Target, carbon monoxide dehydrogenase from Alphaproteobacteria (possibly a single domain): MAFKMDGESVLPAGRETVWANLNDPETLKACIPGCQELEQKENGGFSAVVKVKIGPVSATFKGSVDLTDLDPPSGYRIVGQGEGGAAGFARGGATVGLIEQEDGTLLRYDVDAVIGGRLAQLGGRLVNGVAKKLADEFFAKFAQLIEERHGTASV

Starting binder, a 92-residue minibinder: EDKRIIPKIEKKDGKPYTLTVYYYGKKATMRDALKAAYRFIRDNPQYKDNIIIQFDPPDADGGFELKPLESYEEFEDFLKEVFSDEELEELN

Co-folded model of the target and the binder:
Amino acid sequence: MAFKMDGESVLPAGRETVWANLNDPETLKACIPGCQELEQKENGGFSAVVKVKIGPVSATFKGSVDLTDLDPPSGYRIVGQGEGGAAGFARGGATVGLIEQEDGTLLRYDVDAVIGGRLAQLGGRLVNGVAKKLADEFFAKFAQLIEERHGTASV
Amino acid sequence: EDKRIIPKIEKKDGKPYTLTVYYYGKKATMRDALKAAYRFIRDNPQYKDNIIIQFDPPDADGGFELKPLESYEEFEDFLKEVFSDEELEELN
Repeated sequence: MAFKMDGESVLPAGRETVWANLNDPETLKACIPGCQELEQKENGGFSAVVKVKIGPVSATFKGSVDLTDLDPPSGYRIVGQGEGGAAGFARGGATVGLIEQEDGTLLRYDVDAVIGGRLAQLGGRLVNGVAKKLADEFFAKFAQLIEERHGTASV
Repeated sequence: EDKRIIPKIEKKDGKPYTLTVYYYGKKATMRDALKAAYRFIRDNPQYKDNIIIQFDPPDADGGFELKPLESYEEFEDFLKEVFSDEELEELN
């Protein structure tokens, strides 16, 4: 099924700092809910193993992405796939943009993918809810880590 | 290629009712089992207030796992994540 999701997050650091943390595998591993493994590939992309637990549902996914259309510190495109065996798969990408603001960065993202498997067969409502929750938890943790490491109010 | 969906209600002394929905065959899905649980409870509302809902197998052929729902409210909340209001009305 076709899957689309967009959103934004306000982050408490300048674009260069946000960009650096988005490309740091330790930061990504800490922020991705249920992330069990994550490594940066030689080409600058990432691979990960993530266990998703949303309400009564549990599944494990393995994914790999490449980064394209790099325009540091303004944006890039993520292209790749994730697979959890019969539970599901995703193929497609996301466009990420960073917009400088007076006291931080506005991150915008736009996901466009094809999703399938048994979890998708339960319904698009469930898939949308899971994806939204994972994104929200990621950016909440990401903003927290940036604040702790780089803090706009501390030196 | 059979599809068999069998809801079974049990009670043990001092415990909630347990509704187990067994589902078998290549064409049987967790979505089918959820519909059967919904219809069973709709037709037997006396169980709503003290019920656990579970599925056998719990792991849609190794794809994902749906753990027991500990109340009708938890089950209803999950149904709303899976089915639209229109879909639920069509099950009635």

The target offers an exposed strand, Val57 to Thr60, preceded by Lys51, Lys53, Ile54 and a loop at Gly55 and Pro56. Nearby lie the small residues Gly84 to Ala87 and a helical stretch carrying Arg118, Leu119, Gln121, Leu122, Arg125 and Leu126. The binder lays its fourth strand along the target's strand, with its first two helices against the surrounding nonpolar surface.

All structures and outcomes here are computed, and none has been checked by experiment. Every change is made to the incumbent, the best binder so far.

## Glu65 to Met

Binder Glu65, in the fourth strand, forms a backbone-to-backbone hydrogen bond with target Ser58. What happens with methionine there?

Predicted binding is essentially unchanged, and the starting design remains the incumbent. Met65 keeps the same bond, which needs no particular side chain. One long, flexible residue seems to serve about as well as another.

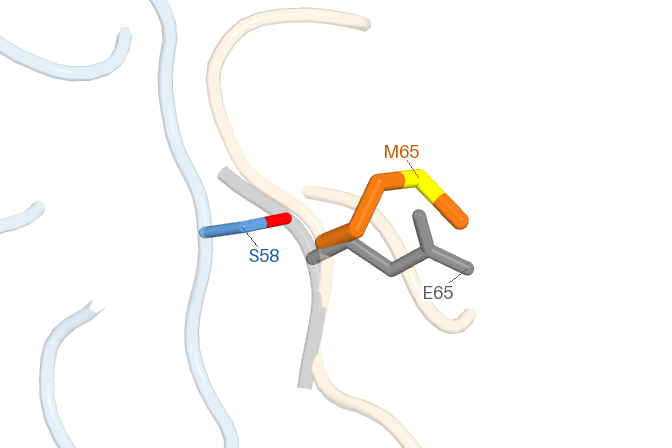
Glu65 to Met beside target Ser58, with the old side chain gray, the new one orange and target residues blue. The close-ups each come from a single predicted structure, whose polar contacts are dashed; the text counts only contacts that most of the models share.

## Glu65 to Tyr

How does tyrosine fare in place of the same Glu65, paired with target Ser58?

It outperforms glutamate in silico, and Tyr65 is carried forward. The backbone bond remains and no new contact explains the gain. Tyrosine's general preference for strands may help steady the pairing.

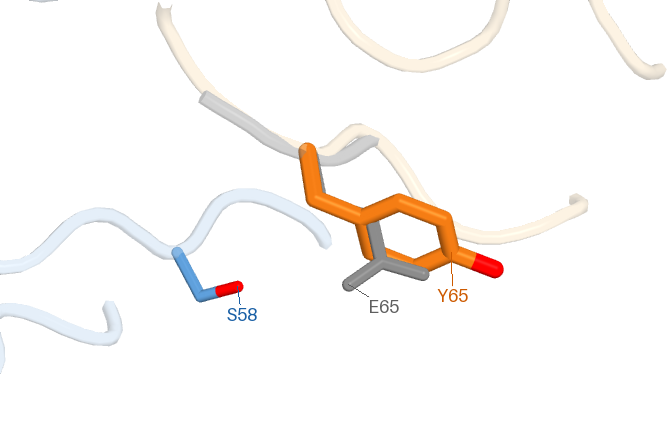
Glu65 to Tyr beside target Ser58.

## Phe64 to Leu

Binder Phe64, in the same strand, nestles among target Val57, Arg118, Leu119 and Leu122. What does leucine do here?

Predicted binding is reduced, so Phe64 stays. Leucine reaches all the same partners and adds target Ala87. A broad, flat ring probably fills this space more snugly than a smaller, branched side chain.

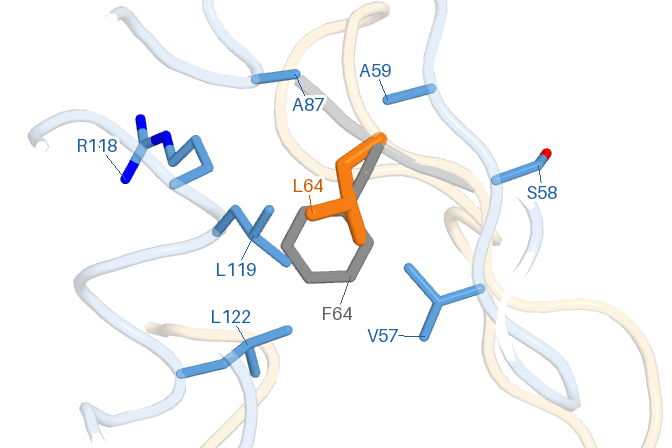
Phe64 to Leu among target Val57, Ala87, Arg118, Leu119 and Leu122.

## Gly63 to Ser

Binder Gly63, in the loop before the strand, only grazes target Ala59, Gly84, Ala86 and Ala87. What follows from making it serine?

The design performs about equally in silico and is not kept. Ser63 pairs its backbone with target Thr60 and hydrogen-bonds to the backbones of target Gly84 and Ala86. Other contacts also form, but binder Phe64 and Val82 leave target Leu122, so gains and losses may cancel.

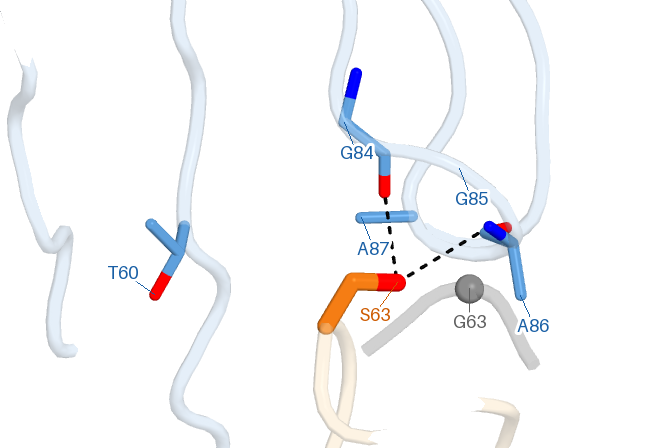
Gly63 to Ser near target Thr60, Gly84 and Ala86, with the old binder laid onto the new pose.

## Ala60 to Leu, Gly63 to Ser, Tyr65 to Glu

In the binder, loop residue Ala60 brushes target Arg118, Gly63 skims the target around Gly84, and Tyr65 pairs with target Ser58. How do leucine, serine and glutamate, respectively, fare together?

The combination is predicted to stabilize the complex, and all three join the incumbent. Leu60 rests against target Arg118, Ser63 bonds to the backbones of target Thr60 and Gly84, and Glu65 keeps the strand pairing. Binder Met30 and Leu66 gain contact with target Val57, while Phe64 and Val82 again leave target Leu122. Leucine may suit the arginine's nonpolar stem, but no single change can take the credit.

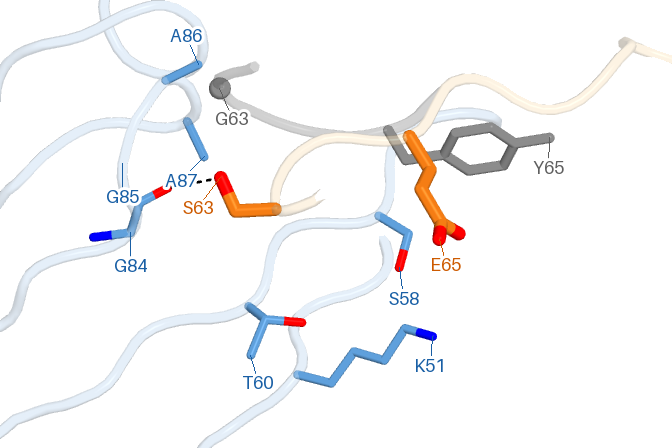
Gly63 to Ser and Tyr65 to Glu near target Lys51, Ser58, Thr60 and Gly84, with the old binder laid onto the new pose.

## Glu65 to Ala

The restored Glu65 pairs with target Ser58. What is the effect of trimming it to alanine?

Alanine underperforms in silico, and Glu65 stays. The backbone bond survives, but binder Phe78 shifts from target Ile54 and Gly55 toward Val57, which binder Met30 no longer touches. Since methionine and tyrosine were both tolerated, lost length or strand preference may matter more than lost charge.

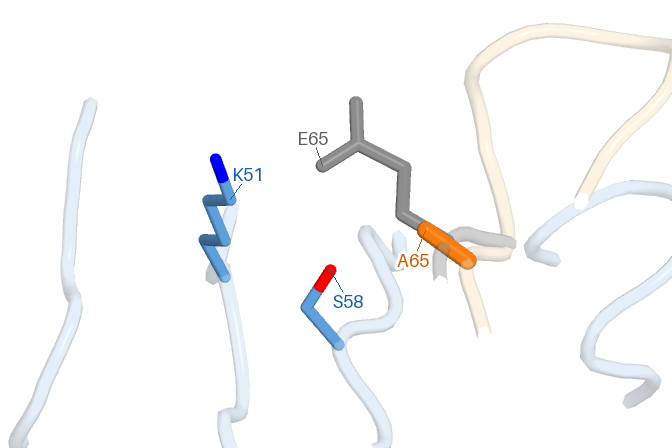
Glu65 to Ala near target Lys51 and Ser58.

## Leu34 to Glu, Leu60 to Asp, Lys80 to Arg

Binder Leu34, in the first helix, lightly touches target Leu122. Leu60 lies against target Arg118, and the backbone of Lys80, in the second helix, bonds to target Arg125. What do glutamate, aspartate and arginine do in their places?

Predicted binding is sharply reduced, with no reliable bound structure, and the incumbent stands. Aspartate might seem a natural partner for arginine, but charge at position 34 could disturb the binder's helix packing or its approach to target Leu122. The three effects cannot be separated.

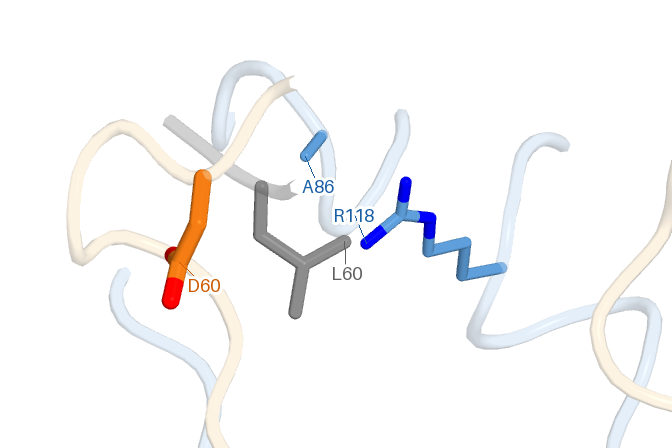
Leu60 to Asp near target Ala86 and Arg118.

## Leu69 to Pro

Binder Leu69, in the loop after the strand, leans on target Pro56. How does a proline behave here?

It is predicted to destabilize the complex severely, leaving no trustworthy placement, so Leu69 stays. Proline restricts the backbone and lacks an amide hydrogen, and it may bend this loop away from the target.

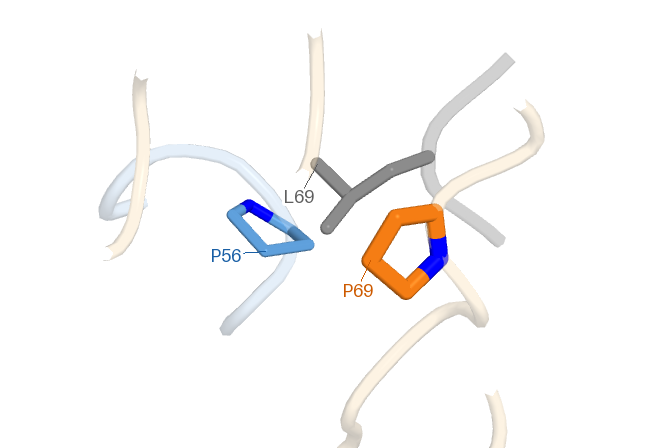
Leu69 to Pro beside target Pro56.

## Ser63 to Asp

Binder Ser63 bonds to the backbones of target Thr60 and Gly84. What changes with aspartate?

Predicted binding is reduced, and serine is retained. Asp63 still pairs with target Thr60 but loses the bond to Gly84. A carboxylate cannot donate a hydrogen bond as a hydroxyl can, and it probably fits this close space less well than serine or glycine.

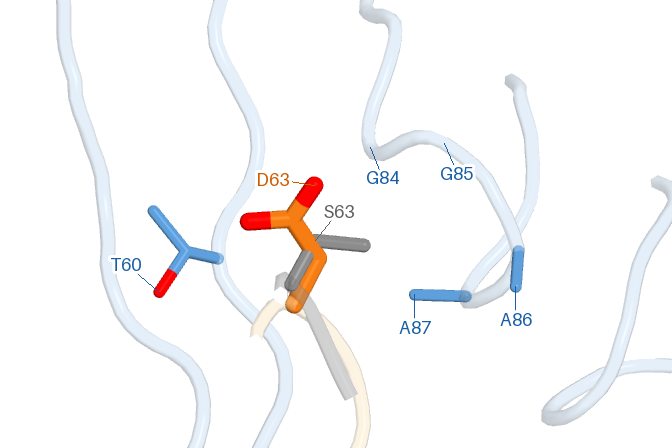
Ser63 to Asp near target Thr60, Gly84 and Ala86.

## Lys67 to Trp

Binder Lys67, just past the strand, pairs its backbone with target Pro56, and its positive charge sits near target Lys53. How does tryptophan compare?

Predicted binding is improved, and Trp67 enters the incumbent. It keeps the backbone bond and lies against target Lys53 and Pro56, while binder Ser63 adds a bond to target Ala86. The likely benefit is twofold: a repulsion disappears, and an aromatic face covers the lysine's side chain.

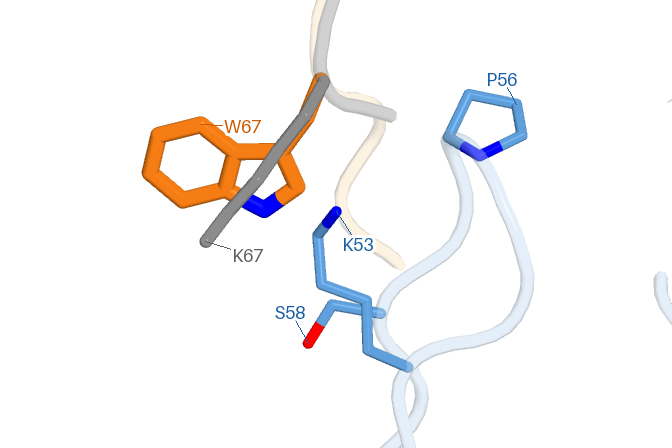
Lys67 to Trp beside target Lys53 and Pro56.

## Glu65 to Tyr, Phe78 to Glu, Lys80 to Glu

Binder Glu65 now shows a salt bridge to target Lys51 alongside its strand pairing. Phe78, in the second helix, covers target Ile54, Gly55, Pro56 and Leu126, and the Lys80 backbone bonds to target Arg125. What comes of a tyrosine and two glutamates?

The design underperforms badly in silico, yields no convincing complex and is dropped. Placing charge on the nonpolar patch under Phe78 is a plausible cause, though the other changes may contribute.

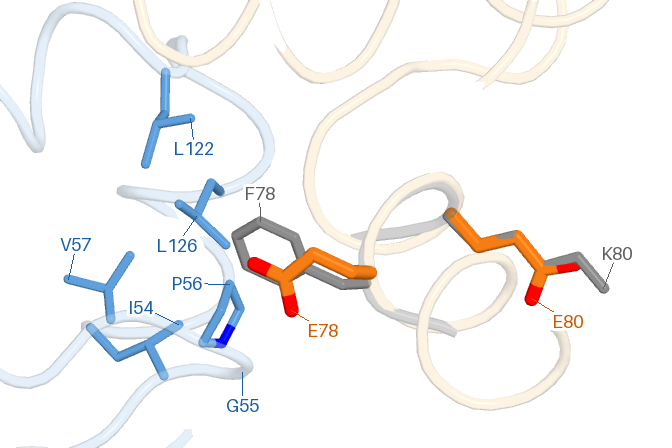
Phe78 to Glu and Lys80 to Glu near target Ile54, Pro56 and Leu126, with the variant laid onto the earlier design's pose.

## Phe64 to Val

Binder Phe64 now touches target Val57, Ala86, Ala87, Arg118 and Leu119. How does valine fare there?

The change is predicted to destabilize the complex, so phenylalanine remains. Val64 reaches only the target alanines, and the backbone of binder Pro58 loses its bond to target Arg118. As with leucine, a smaller side chain seems to underfill the space.

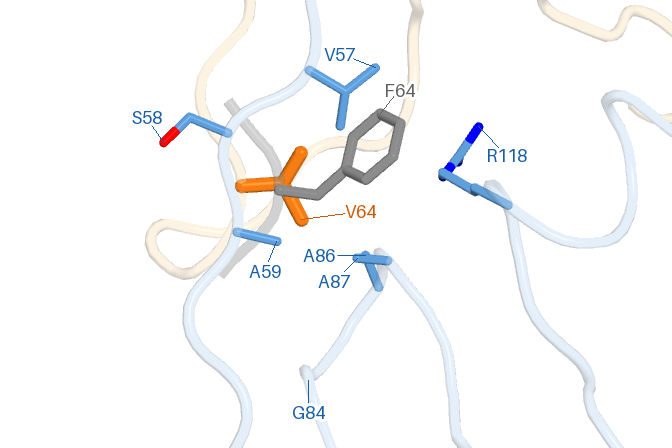
Phe64 to Val among target Val57, Ala86, Ala87 and Arg118.

## Phe83 to Leu

Binder Phe83 follows the second helix and bonds through its backbone to target Arg125. What difference does leucine make?

Predicted binding is greatly reduced, and Phe83 stays. Leu83 keeps that bond, yet binder Thr29, Pro58 and Phe64 lose their contacts with target Gln121, Arg118 and Leu119, respectively. The local contact does not explain this; the ring may brace the binder's own fold.

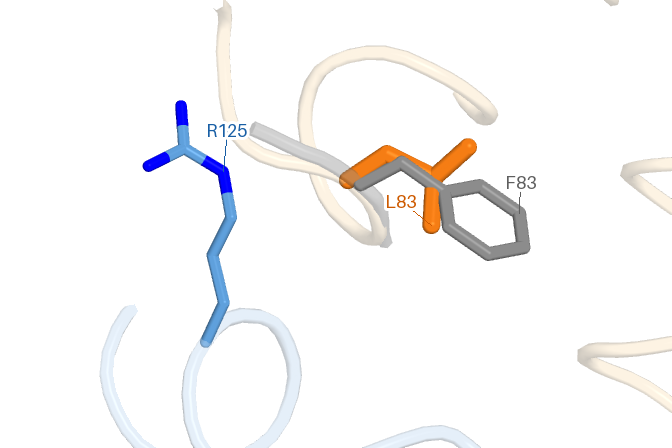
Phe83 to Leu beside target Arg125.

## Lys27 to Gly

Binder Lys27, in a loop before the first helix, makes no lasting contact with the target. What happens when it becomes glycine?

Glycine outperforms lysine in silico and is carried forward. It makes no steady contact either, so the interface offers no direct explanation. It may ease the loop's shape or helpfully remove positive charge near a basic site.

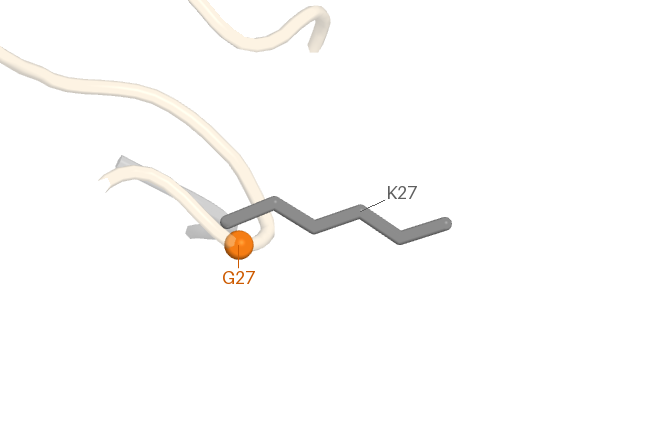
Lys27 to Gly, with no target residue close enough to be drawn.

## Val82 to Tyr

Binder Val82, in the second helix, sits against target Leu126. What does tyrosine bring?

The complex is predicted to be strongly destabilized, with no dependable binding arrangement, and Val82 remains. The large ring probably crowds a spot where the binder and target helices come close.

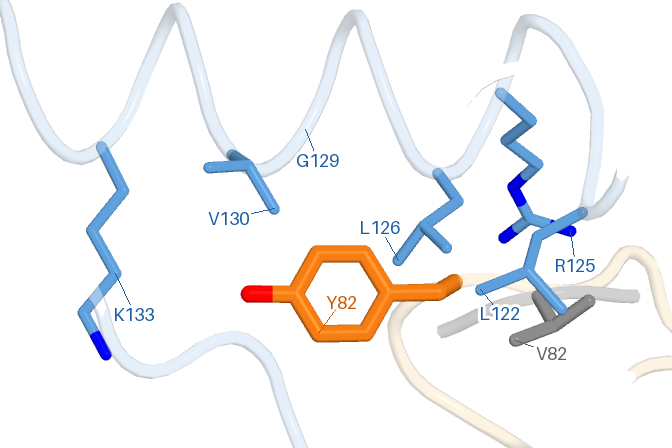
Val82 to Tyr near target Leu122, Arg125, Leu126 and Val130.

## Glu65 to Asp

Binder Glu65 pairs with target Ser58 and forms a salt bridge with target Lys51. How does the shorter acid compare?

Aspartate underperforms in silico, so Glu65 stays. The backbone bond holds and binder Met30 gains contact with target Pro56, but the salt bridge is gone. Aspartate is probably too short to reach and, like alanine, is a weaker strand former than the longer residues tried.

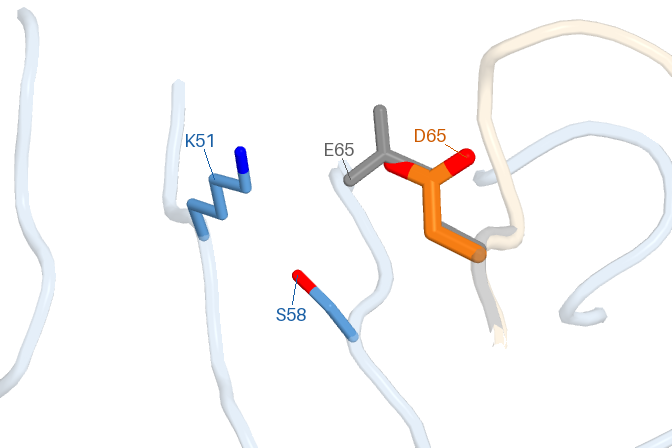
Glu65 to Asp near target Lys51 and Ser58.

## Arg31 to Glu, Asp59 to Met, Ser63 to Glu

Binder Arg31, in the first helix, lies on target Leu122 and bonds to its backbone. Loop residue Asp59 grazes target Ala86 and Arg118, while Ser63 bonds to target Thr60, Gly84 and Ala86. What results from glutamate, methionine and glutamate, respectively?

Predicted binding falls steeply, no credible complex emerges, and the incumbent holds. Both glutamates replace hydrogen-bond donors facing the target's backbone, a likely cost given aspartate's showing at 63. Still, no one change is isolated.

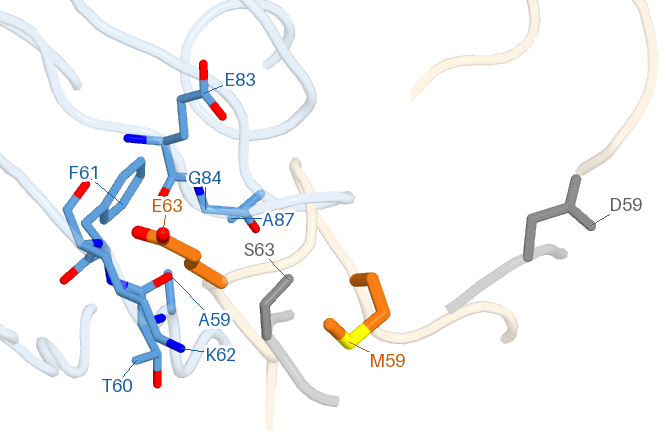
Ser63 to Glu and Asp59 to Met near target Thr60, Gly84 and Ala87, with the variant laid onto the earlier design's pose.

## Phe78 to Lys

Binder Phe78 spans target Ile54, Gly55, Pro56 and Leu126. What is the effect of lysine alone?

It underperforms by a wide margin in silico, with no reliable placement, and Phe78 stays. This patch appears to need nonpolar cover, consistent with the earlier design containing Glu78. The ring may also support the binder's core.

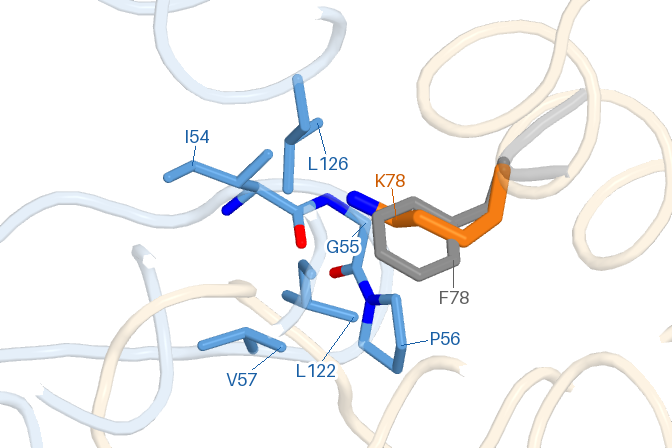
Phe78 to Lys near target Ile54, Pro56 and Leu126, with the variant laid onto the earlier design's pose.

## What the predictions favor

The best design differs from the start by Lys27 to Gly, Ala60 to Leu, Gly63 to Ser and Lys67 to Trp. Its predicted binding is greatly improved, and its interface is modelled with confidence.

Final binder: EDKRIIPKIEKKDGKPYTLTVYYYGKGATMRDALKAAYRFIRDNPQYKDNIIIQFDPPDLDGSFELWPLESYEEFEDFLKEVFSDEELEELN

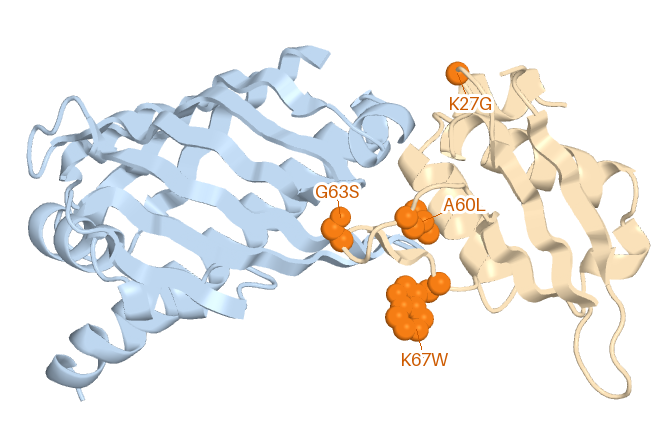
The whole final complex, with the target pale blue, the binder pale orange and side chains that differ from the start as orange spheres.

The predictions favor backbone pairing from binder positions 63, 65 and 67 to target Thr60, Ser58 and Pro56. Along this stretch they prefer a small uncharged residue at 63, phenylalanine at 64, a long or aromatic side chain at 65, and tryptophan at 67 against target Lys53.

Around the strand, the models favor nonpolar cover: binder Leu69 on target Pro56, Phe78 across target Ile54, Pro56 and Leu126, and compact Val82 on target Leu126. Binder Met30 and Arg31 hold target Leu122, and the backbones of binder Lys80 and Phe83 meet target Arg125. Phe83's ring and Gly27 appear to help indirectly, while Leu60 was favored only in combination.

The predictions argue against smaller side chains at binder positions 64, 65 and 83, an acid at 63, positive charge at 67, proline at 69, charge at 78 and a bulky ring at 82.